# Side-chain recognition in a minibinder designed against a fatty acid binding protein

The target was fatty acid binding protein 7, brain, b, from Characoidei.

Target sequence: MDALCGSWKMVKSENVDDYLKALGHDDELRQIGNIVKPMITISQDGDTVVVKTETSVKSSESSFILGQELDHTTIDNRNCKSVVYVDEGQLVHVQKWDGNVTTITREVKDGQMIVTLTFEDAVAVCAYDRV

Starting minibinder: HLSRDARRFVERVERRLKAIARERLRERRSRGADEEDVEEIRQIIEVIMRYVIREIRRKGGRLSPREKREIEDRAYFLFGSGDLVFAGIDSDSQ

Predicted complex (target, then binder):
Amino acid sequence: MDALCGSWKMVKSENVDDYLKALGHDDELRQIGNIVKPMITISQDGDTVVVKTETSVKSSESSFILGQELDHTTIDNRNCKSVVYVDEGQLVHVQKWDGNVTTITREVKDGQMIVTLTFEDAVAVCAYDRV
Amino acid sequence: HLSRDARRFVERVERRLKAIARERLRERRSRGADEEDVEEIRQIIEVIMRYVIREIRRKGGRLSPREKREIEDRAYFLFGSGDLVFAGIDSDSQ
Repeated sequence: MDALCGSWKMVKSENVDDYLKALGHDDELRQIGNIVKPMITISQDGDTVVVKTETSVKSSESSFILGQELDHTTIDNRNCKSVVYVDEGQLVHVQKWDGNVTTITREVKDGQMIVTLTFEDAVAVCAYDRV
Repeated sequence: HLSRDARRFVERVERRLKAIARERLRERRSRGADEEDVEEIRQIIEVIMRYVIREIRRKGGRLSPREKREIEDRAYFLFGSGDLVFAGIDSDSQ
């Protein structure tokens, strides 16, 4: 967890279009998703993890108590139940909605934060450099 | 070919998106990275305006007031939702 804290800027992404398509998003949202390169700030105070995301068009912040499920509406308008926990140095975020599950993992590998987004058969991988 | 009414609608949507963009760029300038942000926003608006024009053409080059509202609402949604793939895309709900 300590290694994930700090500010990170996306420098590379793979298969993001497939992930968004599997979630049911149309061509325009997918095109915009391929344009943005967000900055993510992760901080922790005790069991509370805060994830801030910033792009040129929007800033957002989410707060999670590790291991505690909460309800929230995602930016893409999914009303989901989320749980965030740490597993072997990885920050794991599971979102469930309407019988669906997506998993977002964050880990530090070779000085980069690697974020993996999985839904059904789609796997997107995004690499971030520390700012 | 778009009707005069449809062309005015296109111009209005674009002006409104650019006004929102200018306000966001003004807010962000104190944090740096303006040039990359400007290009990103330009590309996003371009995608949205292609969507708007495509929808007008699909509806025969003319729009009812309800169709204008639907297209405009979608355009604003797209502008505000362009970061769905980044980890931590959440808003707090109360």

All structures and changes in binding described here were predicted by computation, and none was observed experimentally.

## Variant 1

Mutating the binder's glutamate 36 to lysine, alanine 87 to leucine and isoleucine 89 to valine left performance in silico about the same. Leu87 reached the target's Pro38 and Thr53, and Val89 met its Ile75, but the binder's Phe86 lost Pro38, perhaps offsetting these gains. Position 36 made no lasting contact with either charge. The starting design remained the reference.

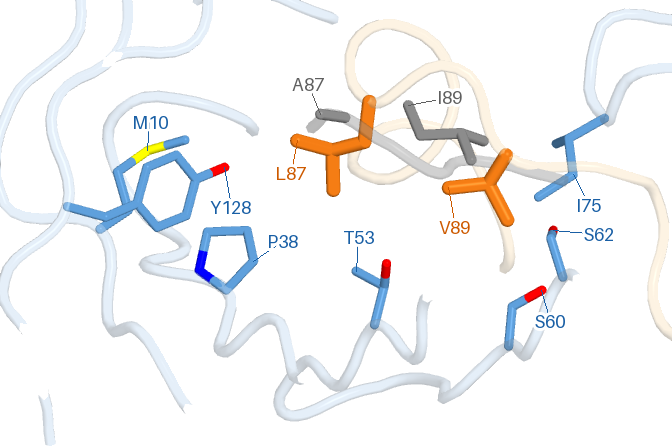
Isoleucine 89 to valine and alanine 87 to leucine near target Pro38, Thr53 and Ile75, with old side chains gray, new ones orange and target residues blue. These views use one predicted model apiece and draw its polar contacts as dashes; only those that persist from model to model count as bonds in the text.

## Variant 2

The calculation neither favored nor disfavored arginine 31 to leucine, serine 81 to asparagine and phenylalanine 86 to tyrosine. Leu31 gave up a salt bridge to the target's Glu54. In exchange, Asn81 hydrogen-bonded to target Lys58, and Tyr86 added contacts with Met10, Val16 and the Gly33 backbone.

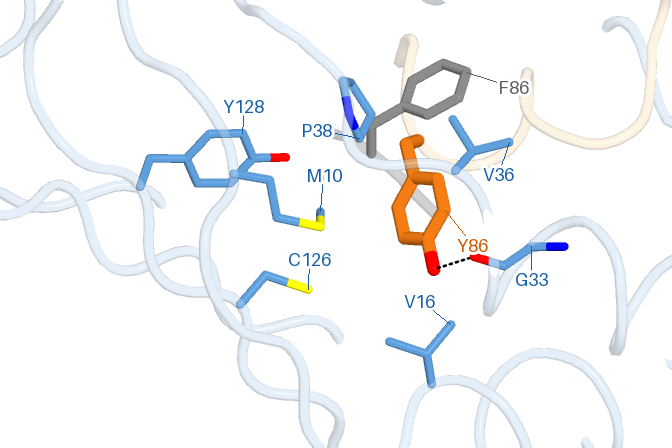
Phenylalanine 86 to tyrosine among target Met10, Val16, Gly33 and Pro38.

## Variant 3

A variant carrying isoleucine 41 to valine, valine 85 to isoleucine, phenylalanine 86 to tyrosine and aspartate 90 to threonine matched the reference in silico. The shorter Val41 lost the target's Val57, while the longer Ile85 added Leu29 to its Leu20 contact. Tyr86 again reached target Met10, and Thr90 lay against His93. These largely conservative mutations seemed tolerated, but were not kept.

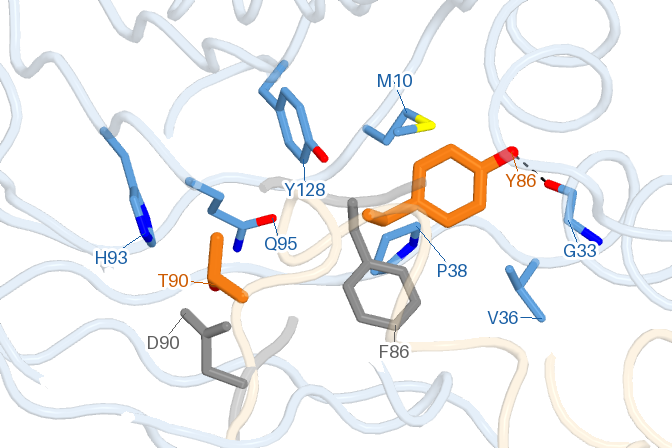
Phenylalanine 86 to tyrosine and aspartate 90 to threonine, with target Met10, Pro38 and His93.

## Variant 4

Arginine 28 to tyrosine, glutamate 40 to valine and isoleucine 89 to valine together made no appreciable computed difference. Tyr28 reproduced arginine's contacts with the target's Thr55 and Ser56. Val40 traded a hydrogen bond to the backbone of target Lys37 for nonpolar contact with Ile35, and Val89 settled against Val51.

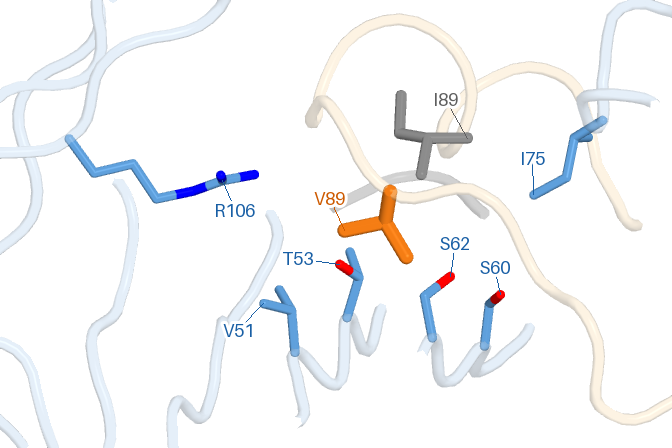
Isoleucine 89 to valine near target Val51 and Thr53.

## Variant 5

The calculation strongly disfavored glutamate 40 to serine, isoleucine 44 to phenylalanine, glycine 82 to histidine and aspartate 83 to serine. No reliable binding pose emerged, so the cause remained uncertain. The binder's Ile44 and Gly82 had both faced the target's Ile32, and two added rings may have crowded that spot.

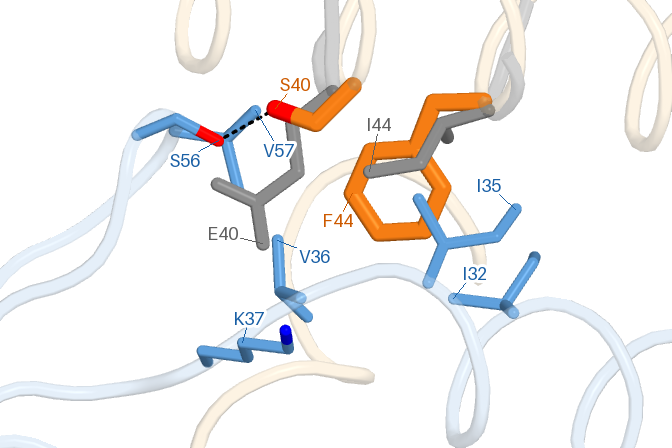
Isoleucine 44 to phenylalanine and glutamate 40 to serine, with target Ile32, Val36 and Lys37.

## Variant 6

With isoleucine 41 to alanine, leucine 84 to arginine and phenylalanine 86 to histidine, the binder outperformed the reference in silico by a wide margin. Ile41 had leaned on the target's Ser56 and Val57; Ala41 instead hydrogen-bonded to Ser56 through its backbone, while the binder's Arg24 gained a salt bridge to Glu54. The smaller side chain may have let this target loop sit closer.

His86 reached target Met10, Val16 and Gly33, although tyrosine had done likewise without net benefit. Arg84 lay near the like charge of target Lys58. No mutation could be credited alone, and all three entered the new reference.

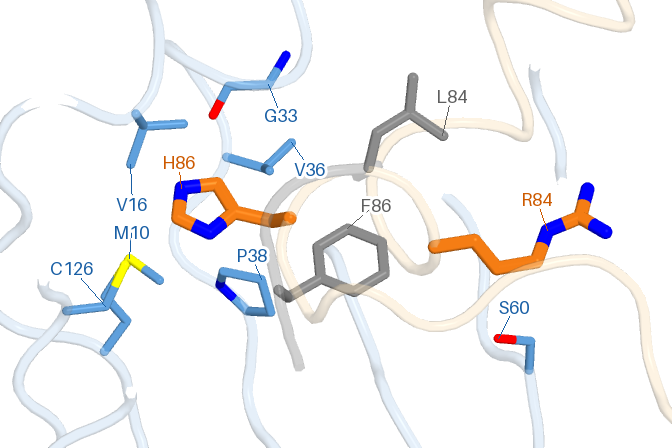
Phenylalanine 86 to histidine and leucine 84 to arginine, with target Met10, Val16, Gly33 and Ser60.

## Variant 7

Phenylalanine 79 to methionine, aspartate 83 to alanine and histidine 86 back to phenylalanine were favored by the calculation. Met79 kept contact with the target's Val57. Ala83 surrendered hydrogen bonds to target Ser60 and rested on Thr53 and Ser59, possibly sparing the cost of burying a charge. Phe86 retained the nonpolar pocket of target Met10, Val16, Val36 and Pro38, and its backbone bonded to Arg106. The binder's Arg84 also no longer lay close to Lys58. This variant became the reference.

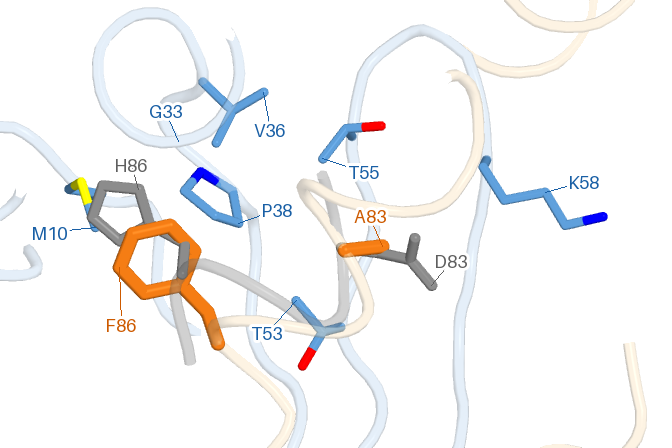
Histidine 86 to phenylalanine and aspartate 83 to alanine, with target Met10, Val36, Pro38 and Thr53.

## Variant 8

Combining glutamate 40 to alanine, phenylalanine 86 to leucine, glycine 88 to proline and aspartate 90 to leucine produced a variant that greatly underperformed in silico. The pose shifted, and Ala40 lost glutamate's hydrogen bonds to the target's Lys37 and Ser56. Leu86 still occupied the pocket, but backbone bonds from positions 86 and 88 to target Arg106 and Gln95 disappeared. Proline, rigid and lacking an amide hydrogen, may have suited this binder loop poorly.

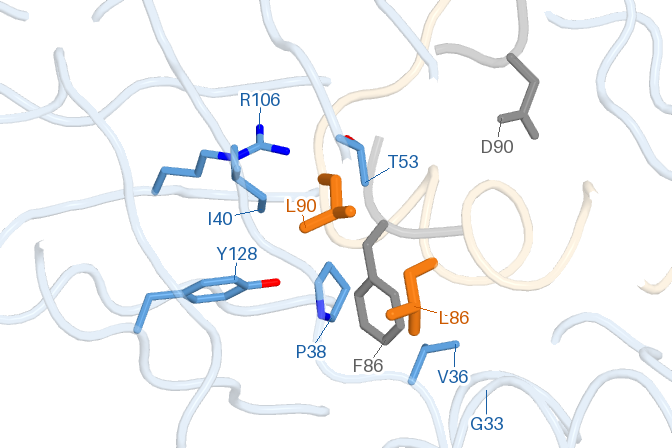
Phenylalanine 86 to leucine and aspartate 90 to leucine, with target Val36, Pro38, Thr53 and Arg106.

## Variant 9

Arginine 24 to tyrosine, alanine 41 to isoleucine, methionine 79 to leucine and arginine 84 to phenylalanine were heavily disfavored by the calculation. Tyr24 kept only the target's Val57, losing the bonds to Glu54 and Thr55. Ile41 forfeited the backbone bond to target Ser56, and Leu79 merely grazed Val57. Broader packing by Phe84 apparently could not offset the looser hold on this loop.

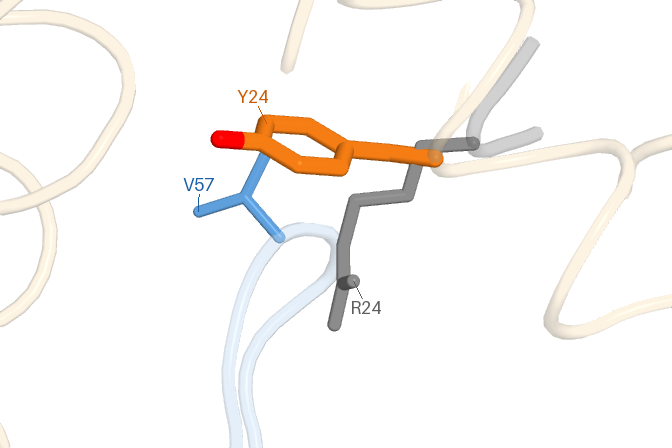
Arginine 24 to tyrosine beside target Val57, with the old binder superimposed on the new pose.

## Variant 10

A variant with arginine 24 to tyrosine, methionine 79 to leucine, alanine 83 to histidine and alanine 87 to serine underperformed in silico. Tyr24 again lacked the bonds to the target's Glu54 and Thr55, while Leu79 held Val57 and Ser87 made only glancing contacts. His83 touched more of the target than alanine had and hydrogen-bonded to Ser60, yet the extra contacts did not rescue the combination.

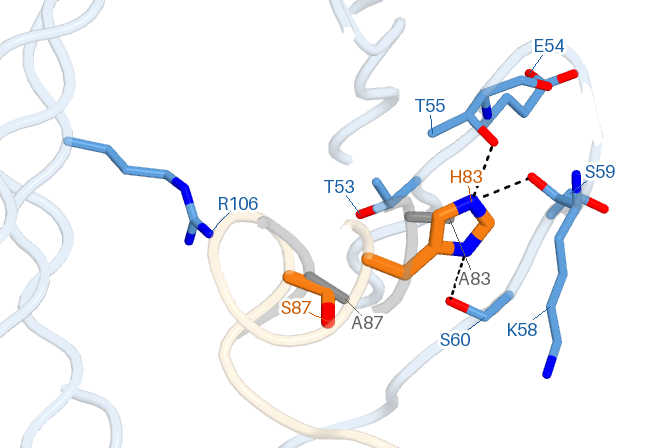
Alanine 83 to histidine and alanine 87 to serine, with target Thr53, Lys58, Ser60 and Arg106.

## Variant 11

The calculation favored arginine 24 to histidine, serine 81 to alanine, isoleucine 89 to arginine and serine 91 to leucine. His24 lost the salt bridge to the target's Glu54 but, unlike tyrosine, preserved the Thr55 backbone bond and packing from Ser56 to Lys58. Ala81 stayed on target Leu29, and Arg89 exchanged nonpolar packing for a side-chain bond to Ser62.

Where Ser91 had made little contact, Leu91 nestled against the target's Cys80, Gln95 and Trp97. Burying this surface plausibly helped, though it was not tested alone. All four mutations passed into the reference.

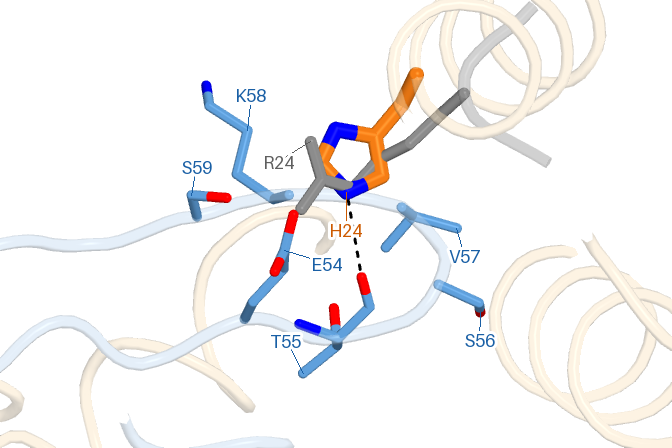
Arginine 24 to histidine beside target Glu54, Thr55, Ser56, Val57 and Lys58.

## Variant 12

After tyrosine 51 to asparagine, leucine 78 to valine and aspartate 90 to leucine, the binder severely underperformed in silico. It adopted a different pose. Leu78 had covered the target's helical Glu28, Leu29 and Ile32, whereas Val78 met Val57, suggesting that a helix-to-helix anchor had been lost. Asn51 hydrogen-bonded to target Glu28, but Leu90 lost aspartate's bond to His25.

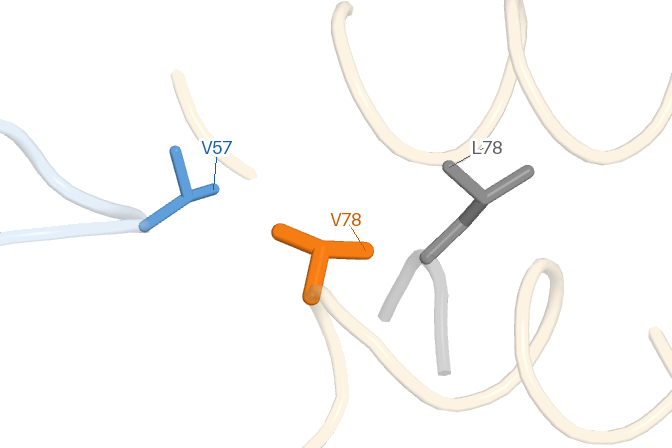
Leucine 78 to valine beside target Val57, with the old binder overlaid on the new pose.

## Variant 13

Histidine 24 to lysine, glutamine 43 to isoleucine and phenylalanine 77 to proline were disfavored by the calculation. Lys24 restored a salt bridge to the target's Glu54 but lacked the Thr55 backbone bond, and Ile43 stayed on Ile35. Pro77 touched target Ile75, although a proline may have strained the binder's third helix.

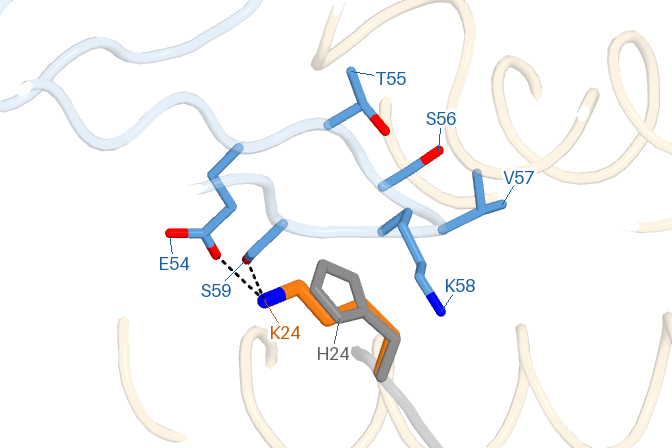
Histidine 24 to lysine near target Glu54, Thr55 and Ser59.

## Variant 14

The reference outperformed, in silico, a variant bearing glutamate 40 to tyrosine, glutamine 43 to arginine, arginine 54 to glutamate and leucine 91 to phenylalanine. The binder's Glu54 replaced a salt bridge to target Glu28 with likely repulsion. Tyr40 lost the hydrogen bonds to the target's Lys37 and Ser56, while Arg43 remained on Ile35. Phe91 left the Trp97 site for target His25, Thr74 and Arg78, perhaps because its ring did not fit.

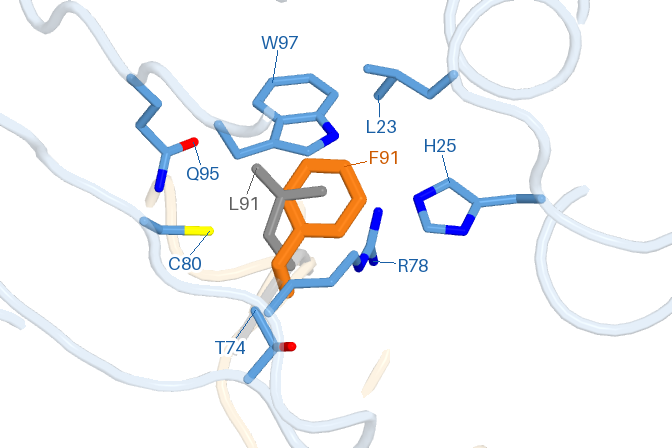
Leucine 91 to phenylalanine, with target His25, Thr74, Arg78, Cys80 and Trp97.

## Variant 15

Glutamine 43 to isoleucine, tyrosine 51 to histidine and valine 85 to alanine were together disfavored by the calculation. Each kept its target partner (Ile35, Glu28 and Leu20, respectively), so direct contacts explained little. The smaller Ala85 may have seated its segment less firmly, since the binder's Phe86 and Gly88 lost their backbone bonds to the target.

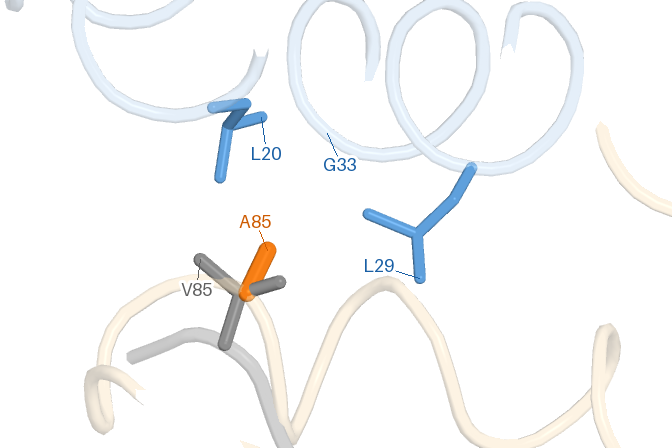
Valine 85 to alanine near target Leu20, Leu29 and Gly33.

## Variant 16

With glutamine 43 to glutamate, alanine 83 to tyrosine and glycine 88 to serine, the design underperformed in silico. Glu43 stayed on the target's Ile35, Tyr83 reached Lys58 and Ser60, and Ser88 added a hydrogen bond to His93. However, the binder's Asp90 and Leu91 lost His25 and Trp97, suggesting that the added bulk displaced the following helix.

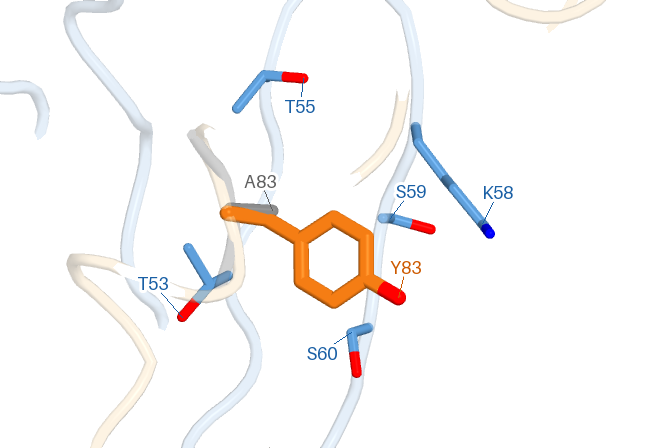
Alanine 83 to tyrosine among target Thr53, Lys58, Ser59 and Ser60.

## Variant 17

The calculation sharply disfavored arginine 31 to glutamine, isoleucine 44 to serine and valine 85 to tyrosine. Small, polar Ser44 scarcely reached the target's nonpolar Ile32, Val36 and Val57, while Tyr85 left Leu20 for His25 and Arg78. These losses probably mattered more than Gln31's missing salt bridge to target Glu54, which variant 2 had shed without net cost.

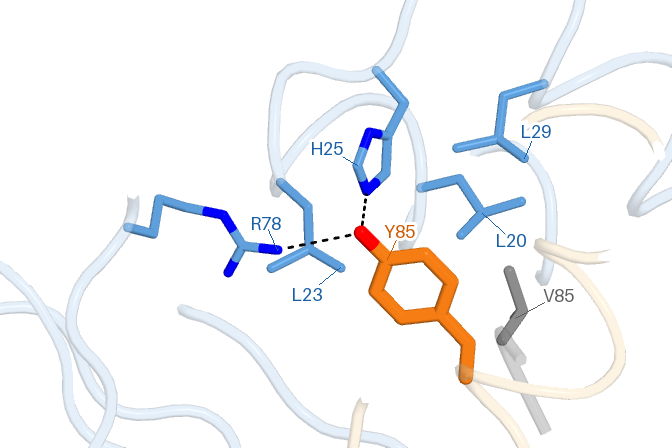
Valine 85 to tyrosine, with target Leu20, His25 and Arg78.

## Variant 18

Arginine 31 to tyrosine, glutamate 40 to histidine, arginine 54 to glutamate and methionine 79 to phenylalanine gave a variant that underperformed in silico. Tyr31 left the target's Glu54 for Met39, and His40 lacked glutamate's hydrogen bonds to Lys37 and Ser56. Phe79 kept target Val57, but the binder's Glu54 again faced the like charge of Glu28.

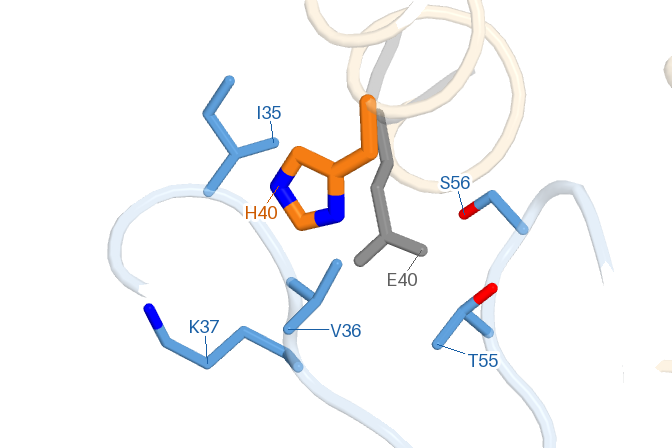
Glutamate 40 to histidine near target Ile35, Lys37 and Ser56.

## What the predictions favored

The best design was variant 11, which also carried the surviving mutations of variants 6 and 7. It far outperformed the starting binder in silico, with a confidently predicted interface.

Final sequence: HLSRDARRFVERVERRLKAIAREHLRERRSRGADEEDVEEARQIIEVIMRYVIREIRRKGGRLSPREKREIEDRAYFLMGAGARVFAGRDLDSQ

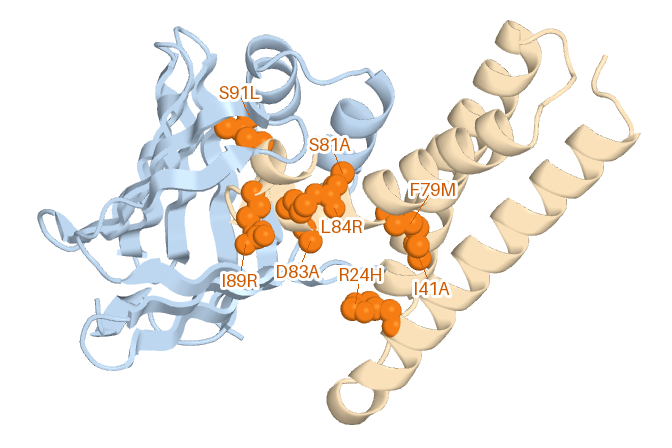
The final complex, with the target pale blue, the binder pale orange and side chains that differ from the start as orange spheres.

Because mutations came in groups, preferences at single positions remained inferences. The predictions favored a nonpolar core of well-matched sizes: binder Ile44 and Leu78 against target Ile32, Val85 against Leu20, and Leu91 against Cys80 and Trp97. The target's Met10, Val16, Val36 and Pro38 pocket accepted several aromatic rings at binder position 86, with phenylalanine in the best design.

Around the target's Thr55 to Lys58 loop, the calculation favored binder histidine or arginine at 24 bonding to the Thr55 backbone, a small alanine at 41, a hydrogen-bonding glutamate at 40 and methionine at 79. The best design also kept binder positions 83 and 88 small, Asp90 beside target His25, and Arg54 and Arg74 opposite the target's acidic Glu28 and Asp26.

The combinations to avoid, by these predictions, included an acid facing target Glu28, proline at binder position 77 or 88, rings at 83, 85 or 91, leucine at 90, or a resized side chain at 44 or 78. Added contacts brought no predicted benefit when established anchors were lost along with them.